The binder covers a mostly helical surface on an HTH araC/xylS-type domain-containing protein from Pedobacter. A hydrophobic patch, built around a phenylalanine and a methionine, lies among arginines and acidic side chains.

Target sequence: MKRLGEIKHAGETYIIYAAKADLSTEAYRSNPCLWRHFCQLVENHYLSTRRITFYANKLHLTISKLERLCKQQSGLSPSNFLLRRTLMEAEHLLQDTGMPLKEISYHLGFAQQSHFTQYFRHYKGISPGEFRKHMATVIHQDHHQ

Starting minibinder, 64 residues: MERFESDQEFIAHAWIILLVGGPAEREAVRRQIREYLAASRGRSPETRAKLERMLRYLEREERR

Folding the sequences together gives this model.
Amino acid sequence: MKRLGEIKHAGETYIIYAAKADLSTEAYRSNPCLWRHFCQLVENHYLSTRRITFYANKLHLTISKLERLCKQQSGLSPSNFLLRRTLMEAEHLLQDTGMPLKEISYHLGFAQQSHFTQYFRHYKGISPGEFRKHMATVIHQDHHQ
Amino acid sequence: MERFESDQEFIAHAWIILLVGGPAEREAVRRQIREYLAASRGRSPETRAKLERMLRYLEREERR
């Protein structure tokens, strides 16, 4: 692998390497230059936008290159990566707060609660309301243990 | 050893490990989060809250 240069953004430095077809999961752990920049953008913006064009533009990548980067580094498409990060926040709000489902949906940036419910059920296998109730049932059983 | 120039960079890295990392990576990140919280530095309340949420997420995942 040949180092091609650096990208500097928001006081951070990212190293660019020549494209290789044989990158492994270990490459994610040992060479995190452009990937870390994407992850930072996700953390800063995932509630405001999940449009992959926004992220690709900020990284100065084509959509195809962002897709490859994200797939190589995480095994996921950028859209699925962004959605999963969003649903991890949903789990927190459902388990650790009393926030109503409608307000959780708006906080997470879904245009409609029904979209939030559909995506959450796909990810977790049960609705957000059922997840919250299941958490309460598990907590009760853990309390007796 | 990985270096993080800001709390924001570490937080983003930590969420990635929670999302796609294996047991060894998750354990390493758990230790790093605890070190971040234990350091008596002027971290923002928002940053501390995010780090504490990550620890709760890891604890819940391990109970499964």

The binder's first helix runs from target Arg36 and Glu43 across Phe81 and Met88, while its third helix faces the target's stretch from Met88 to Asp96. All structures and binding effects here come from computation, and none is an experimental measurement. Each step makes changes to the best binder so far, the incumbent.

## Step 1: Position 19

Leu19 to Met, in the first helix, comes out ahead in the prediction and is kept. Leucine rests against target Phe81, Arg84 and Met88. Methionine retains these, reaches Arg85 and adds a backbone hydrogen bond to Arg84 as the binder shifts. Its longer, more flexible chain probably fits the patch better.

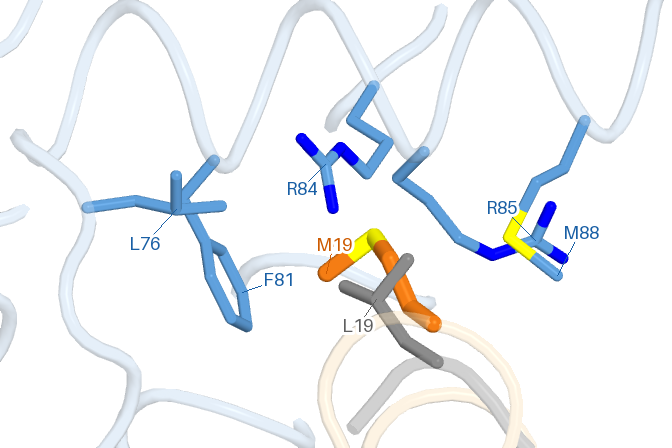
Leu19 to Met near target Phe81, Arg84, Arg85 and Met88, with the old side chain gray, the new one orange and target residues blue. Throughout, dashed lines are the polar contacts of just the one model drawn; the description keeps to bonds found in a majority of the models.

## Step 2: Positions 19 and 56

With Met19 to Asp and Arg56 to Tyr, predicted binding is much weaker, and the incumbent stays. No reliable bound arrangement emerges, so the explanation is inferred: aspartate would put a charge against the hydrophobic patch, and tyrosine cannot keep the third helix's salt bridge from position 56 to target Asp96.

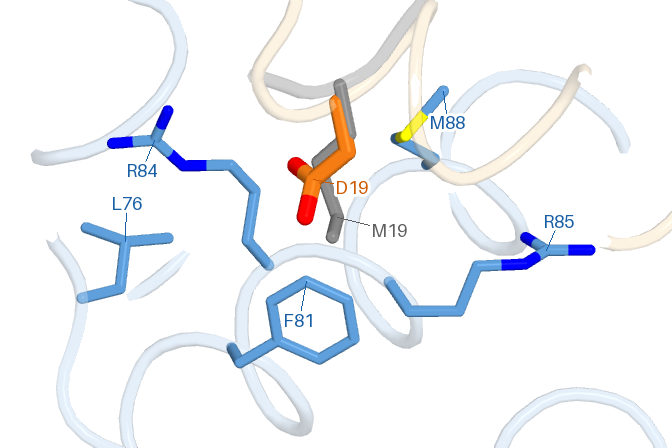
Met19 to Asp, overlaid on the earlier pose, beside target Phe81, Arg84 and Met88.

## Step 3: Along the third helix

Arg53 to Lys, Arg56 to Tyr, Tyr57 to Ser and Arg60 to Glu together come out far behind in the prediction, with the binder's placement uncertain. In the incumbent, these arginines pair with target Glu89 and Asp96, and Tyr57 leans on target Met88 and Glu91. Removing positive charge and a ring here plausibly hurts, though no single change can be blamed.

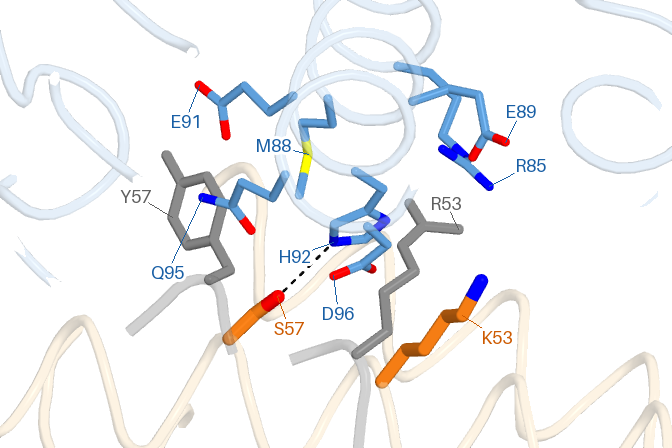
Arg53 to Lys and Tyr57 to Ser near target Met88, Glu89, Glu91 and His92.

## Step 4: Position 9 and the C-terminal end

The variant with Glu9 to Arg, Glu59 to Ser, Arg63 to Tyr and Arg64 to Tyr is expected to be a much weaker binder and cannot be placed with confidence. Of the original residues, only Glu9 holds a steady contact, a salt bridge from the first helix to target Arg36. Charge reversal there is the likeliest cause.

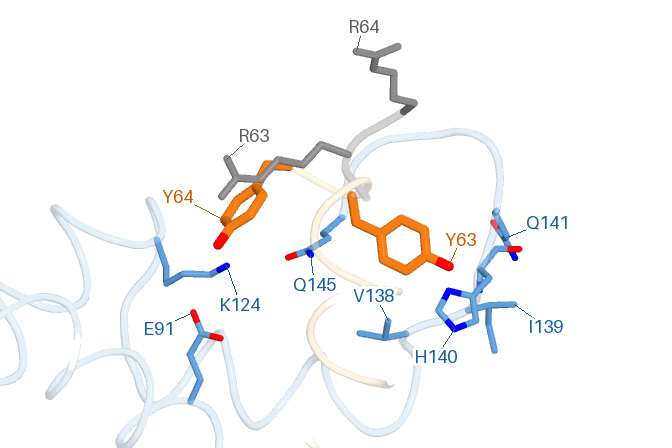
Arg63 to Tyr and Arg64 to Tyr, overlaid on the earlier pose, near target Glu91, Lys124 and Ile139.

## Step 5: Position 53

Predicted binding is weaker for Arg53 to Ser. Serine still touches target His92 but loses the salt bridge to Glu89, and binder Arg60 switches from target Asp96 to Glu91. A long, positive side chain seems to help position the third helix.

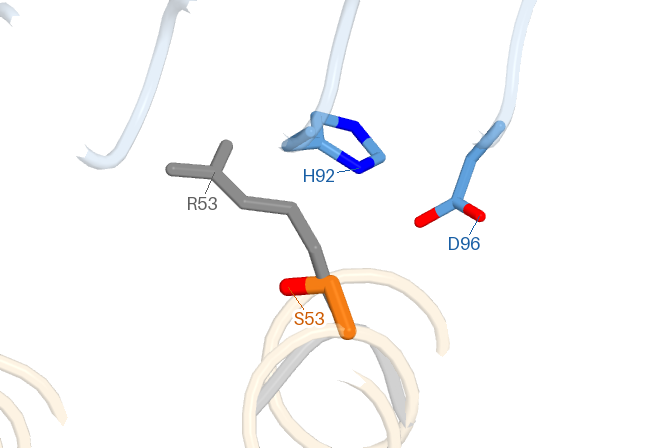
Arg53 to Ser near target His92 and Asp96, with the old binder overlaid on the new pose.

## Step 6: Positions 16 and 32

Ile16 to Ala with Gln32 to Gly comes out ahead in the prediction, and both carry forward. In the first helix, isoleucine touches target Cys39 and Phe81, whereas alanine touches only Phe81. Position 32, in the second helix, has no lasting contact either way. Less bulk may let the binder settle better, but the contacts alone do not explain the gain.

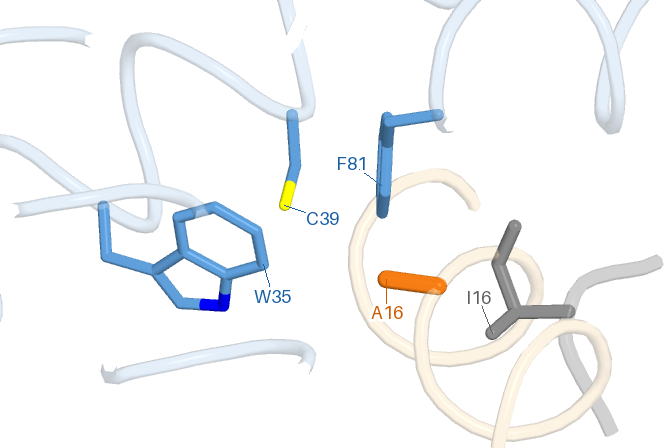
Ile16 to Ala beside target Trp35, Cys39 and Phe81.

## Step 7: Positions 5, 16, 19 and 61

Combining Glu5 to Lys, Ala16 to Val, Met19 to Asp and Glu61 to Ile makes predicted binding far weaker and leaves no trustworthy pose. The incumbent's Glu5 only grazes target Gln40, while its Glu61 pairs with target Lys124. Aspartate on the hydrophobic patch is again the main suspect, though again it has company.

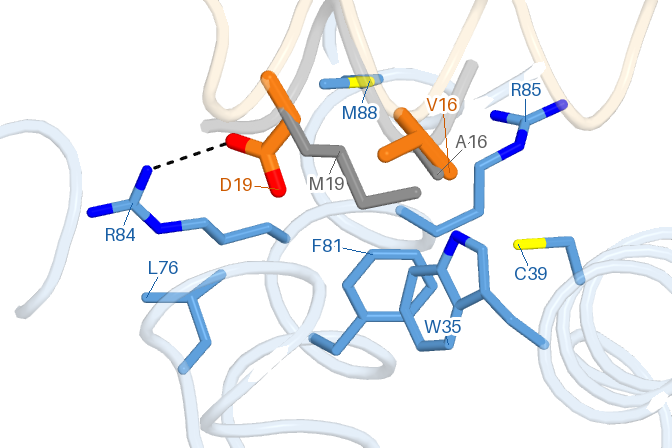
Met19 to Asp and Ala16 to Val near target Cys39, Phe81, Arg84 and Met88.

## Step 8: Positions 9 and 10

Glu9 to Asn plus Phe10 to Thr falls behind in the prediction. Neutral asparagine gives up the salt bridge to target Arg36 and merely brushes Gln40. Threonine loses the phenyl ring's packing against target Ile7 and Tyr14. Either loss could account for the result.

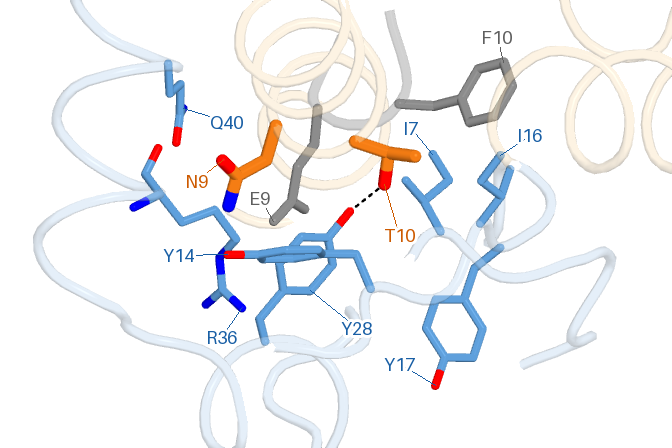
Glu9 to Asn and Phe10 to Thr with target Ile7, Tyr14, Arg36 and Gln40.

## Step 9: Position 15

Trp15 to Tyr is expected to give a stronger binder, which becomes the incumbent. Both rings lie against target Arg85 and Met88, but tyrosine also meets Glu43. The binder shifts, bringing its Leu18 onto target Met88, although its Arg60 loses the bridge to target Asp96. The smaller ring may let the first helix seat more snugly.

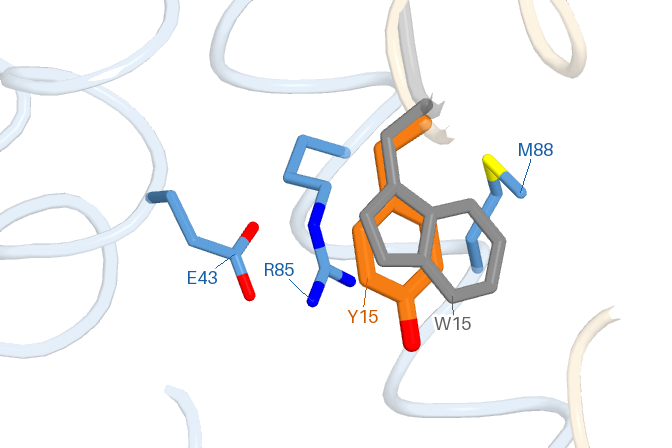
Trp15 to Tyr among target Glu43, Arg85 and Met88.

## Step 10: Position 61

Glu61 to Ser leaves predicted binding about the same and is not adopted. The third helix loses its salt bridge to target Lys124, and serine finds no replacement contact. That peripheral pair apparently contributes little, as is common for charges exposed to water.

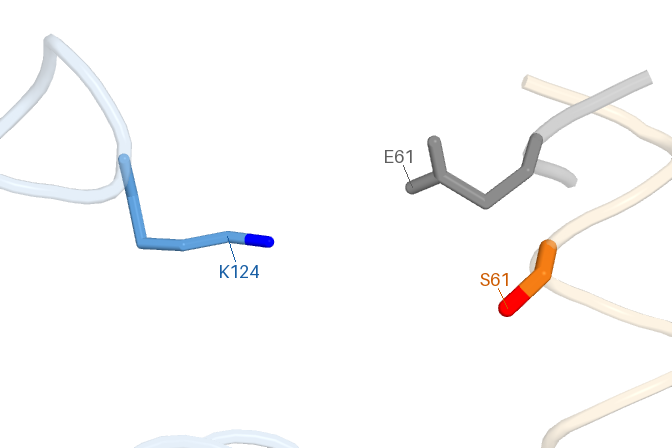
Glu61 to Ser beside target Lys124.

## Step 11: Positions 9 and 19

Glu9 to Asp with Met19 to Leu comes out roughly level in the prediction, so the incumbent stands. Aspartate keeps the bridge to target Arg36 and hydrogen-bonds to Gln40. Leucine keeps methionine's packing partners but lacks the backbone bond to target Arg84. Both changes preserve the chemistry, and small gains and losses may cancel.

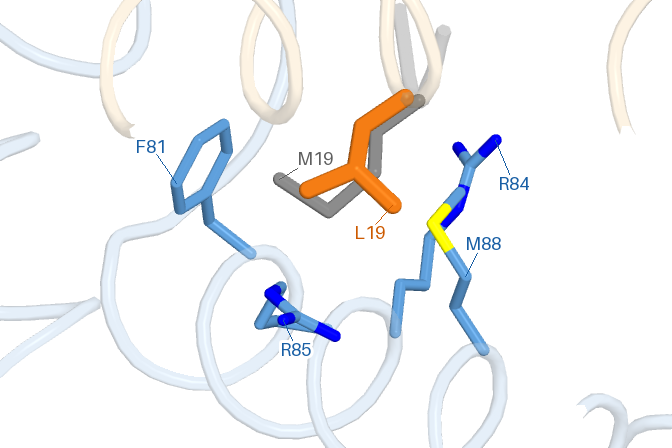
Met19 to Leu against target Phe81, Arg84, Arg85 and Met88.

## Step 12: Positions 15, 19, 20 and 24

Predicted binding is weaker with Tyr15 to Trp, Met19 to Gly, Val20 to Phe and Ala24 to Glu. Glycine keeps the backbone bond to target Arg84 but none of methionine's packing, and tryptophan loses target Glu43. Binder position 20 trades target Leu76 for Phe81, while position 24 stays clear of the interface. The missing side chain at 19 probably contributes.

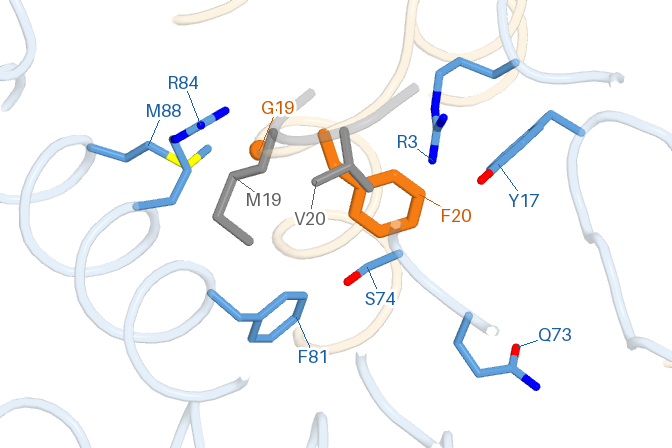
Val20 to Phe and Met19 to Gly near target Ser74, Phe81, Arg84 and Met88.

## Step 13: Position 31

Arg31 to Ala makes no appreciable difference to predicted binding and is dropped. Neither side chain at this second-helix position steadily touches the target, which fits the result.

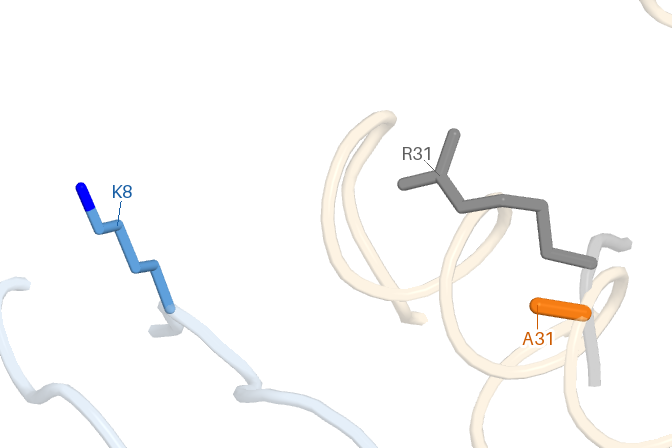
Arg31 to Ala with target Lys8.

## Step 14: Positions 9, 19, 20 and 28

Glu9 to Asp, Met19 to Pro, Val20 to Phe and Ala28 to Arg land far behind in the prediction, without a dependable bound structure. Aspartate at 9 appears tolerated in step 11, and Ala28 lies outside the interface. Proline, which lacks the amide hydrogen a helix uses, may distort the binder just where it meets target Phe81 and Arg84. Bulk at 20 could add to that.

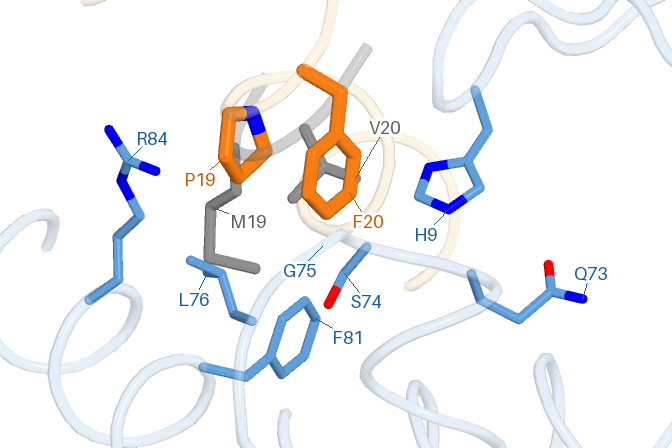
Met19 to Pro and Val20 to Phe near target Ser74, Leu76, Phe81 and Arg84.

## Step 15: The second and third helices

With Ala28 to Glu, Glu35 to Arg, Met54 to Gln and Tyr57 to Phe, predicted binding is stronger, and all four join the incumbent. Only Phe57 steadily touches the target, resting on Met88 as tyrosine does. Shedding the hydroxyl may suit that nonpolar neighbor. However, binder Ile11 and Glu61 lose target Glu43 and Lys124 respectively, and the contacts leave the improvement unexplained.

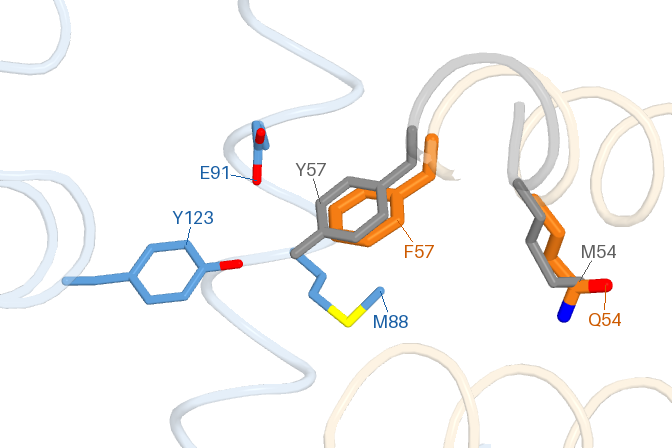
Tyr57 to Phe and Met54 to Gln near target Met88, Glu91 and Tyr123.

## Step 16: Positions 18 and 19

Leu18 to Val together with Met19 to Leu is expected to make a much weaker binder. Both positions keep their packing partners, but the backbone bond to target Arg84 disappears. In the shifted pose, binder Lys50 loses its bridge to target Glu43, and binder Arg53 its bonds to target Glu89 and His92. Modest changes in the first helix seem to displace the third.

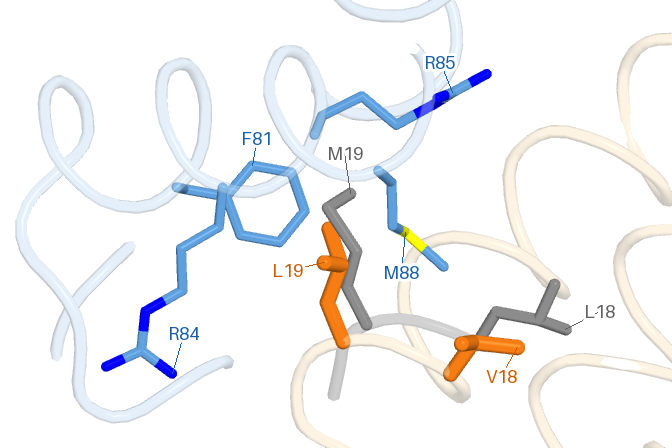
Leu18 to Val and Met19 to Leu against target Phe81, Arg84, Arg85 and Met88.

## Step 17: Position 15 again

Tyr15 to Lys comes out far behind in the prediction. Lysine still reaches target Glu43, but it loses Met88 and puts a positive charge beside Arg85. Binder Phe57 also leaves target Met88, and binder Lys50 loses its salt bridge. Repulsion and lost hydrophobic cover probably act together.

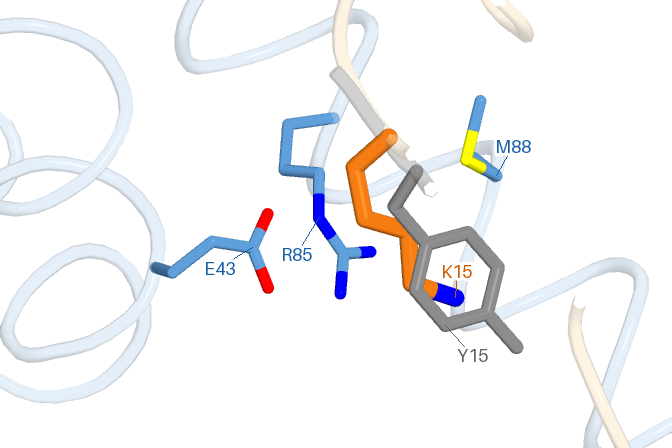
Tyr15 to Lys among target Glu43, Arg85 and Met88.

## Step 18: Position 18

For Leu18 to Val alone, predicted binding is weaker. The shorter, beta-branched valine still touches target Met88, yet binder Arg53 again loses its bonds to target Glu89 and His92. The penalty is smaller than in step 16, suggesting that leucine at 19 adds its own cost there.

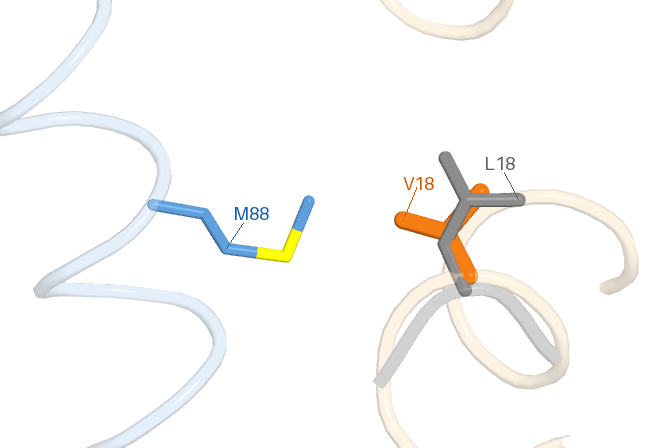
Leu18 to Val beside target Met88, with the old binder overlaid on the new pose.

## What this target wants

The best design overall comes from step 15 and is expected to be a much stronger binder than the start, with a confidently modelled interface. It carries Trp15 to Tyr, Ile16 to Ala, Leu19 to Met, Ala28 to Glu, Gln32 to Gly, Glu35 to Arg, Met54 to Gln and Tyr57 to Phe.

Final sequence: MERFESDQEFIAHAYAILMVGGPAEREEVRRGIRRYLAASRGRSPETRAKLERQLRFLEREERR

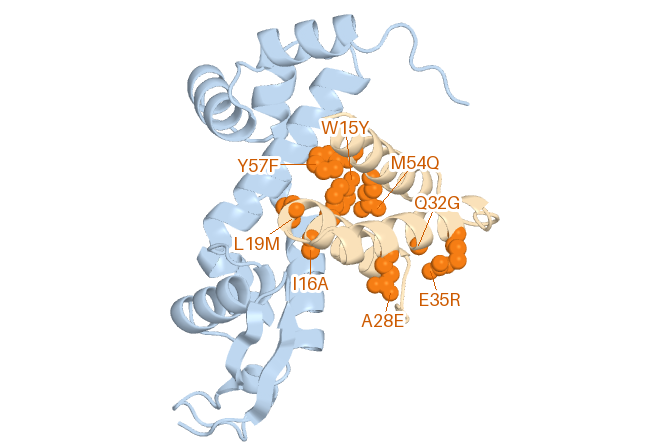
The final complex, with the target pale blue, the binder pale orange and side chains that differ from the start as orange spheres.

The predictions favor well-fitted hydrophobic cover for target Phe81 and Met88: methionine at binder position 19, tyrosine at 15 and leucine at 18. A small alanine at 16 and phenylalanine at 57 also fit, though each is supported only alongside other changes.

Around that core, they favor complementary charges: an acid at binder position 9 for target Arg36, lysine at 50 for target Glu43, and arginines at 53, 56 and 60 for target Glu89 and Asp96. Of these, only Arg53 is tested alone. Binder positions 31 and 61 tolerate small, neutral replacements.

The predictions argue against lysine at 15, valine at 18 and serine at 53. Every variant that removes the acid at 9, or puts aspartate, glycine or proline at 19, also falls behind in the prediction, so those choices are best avoided.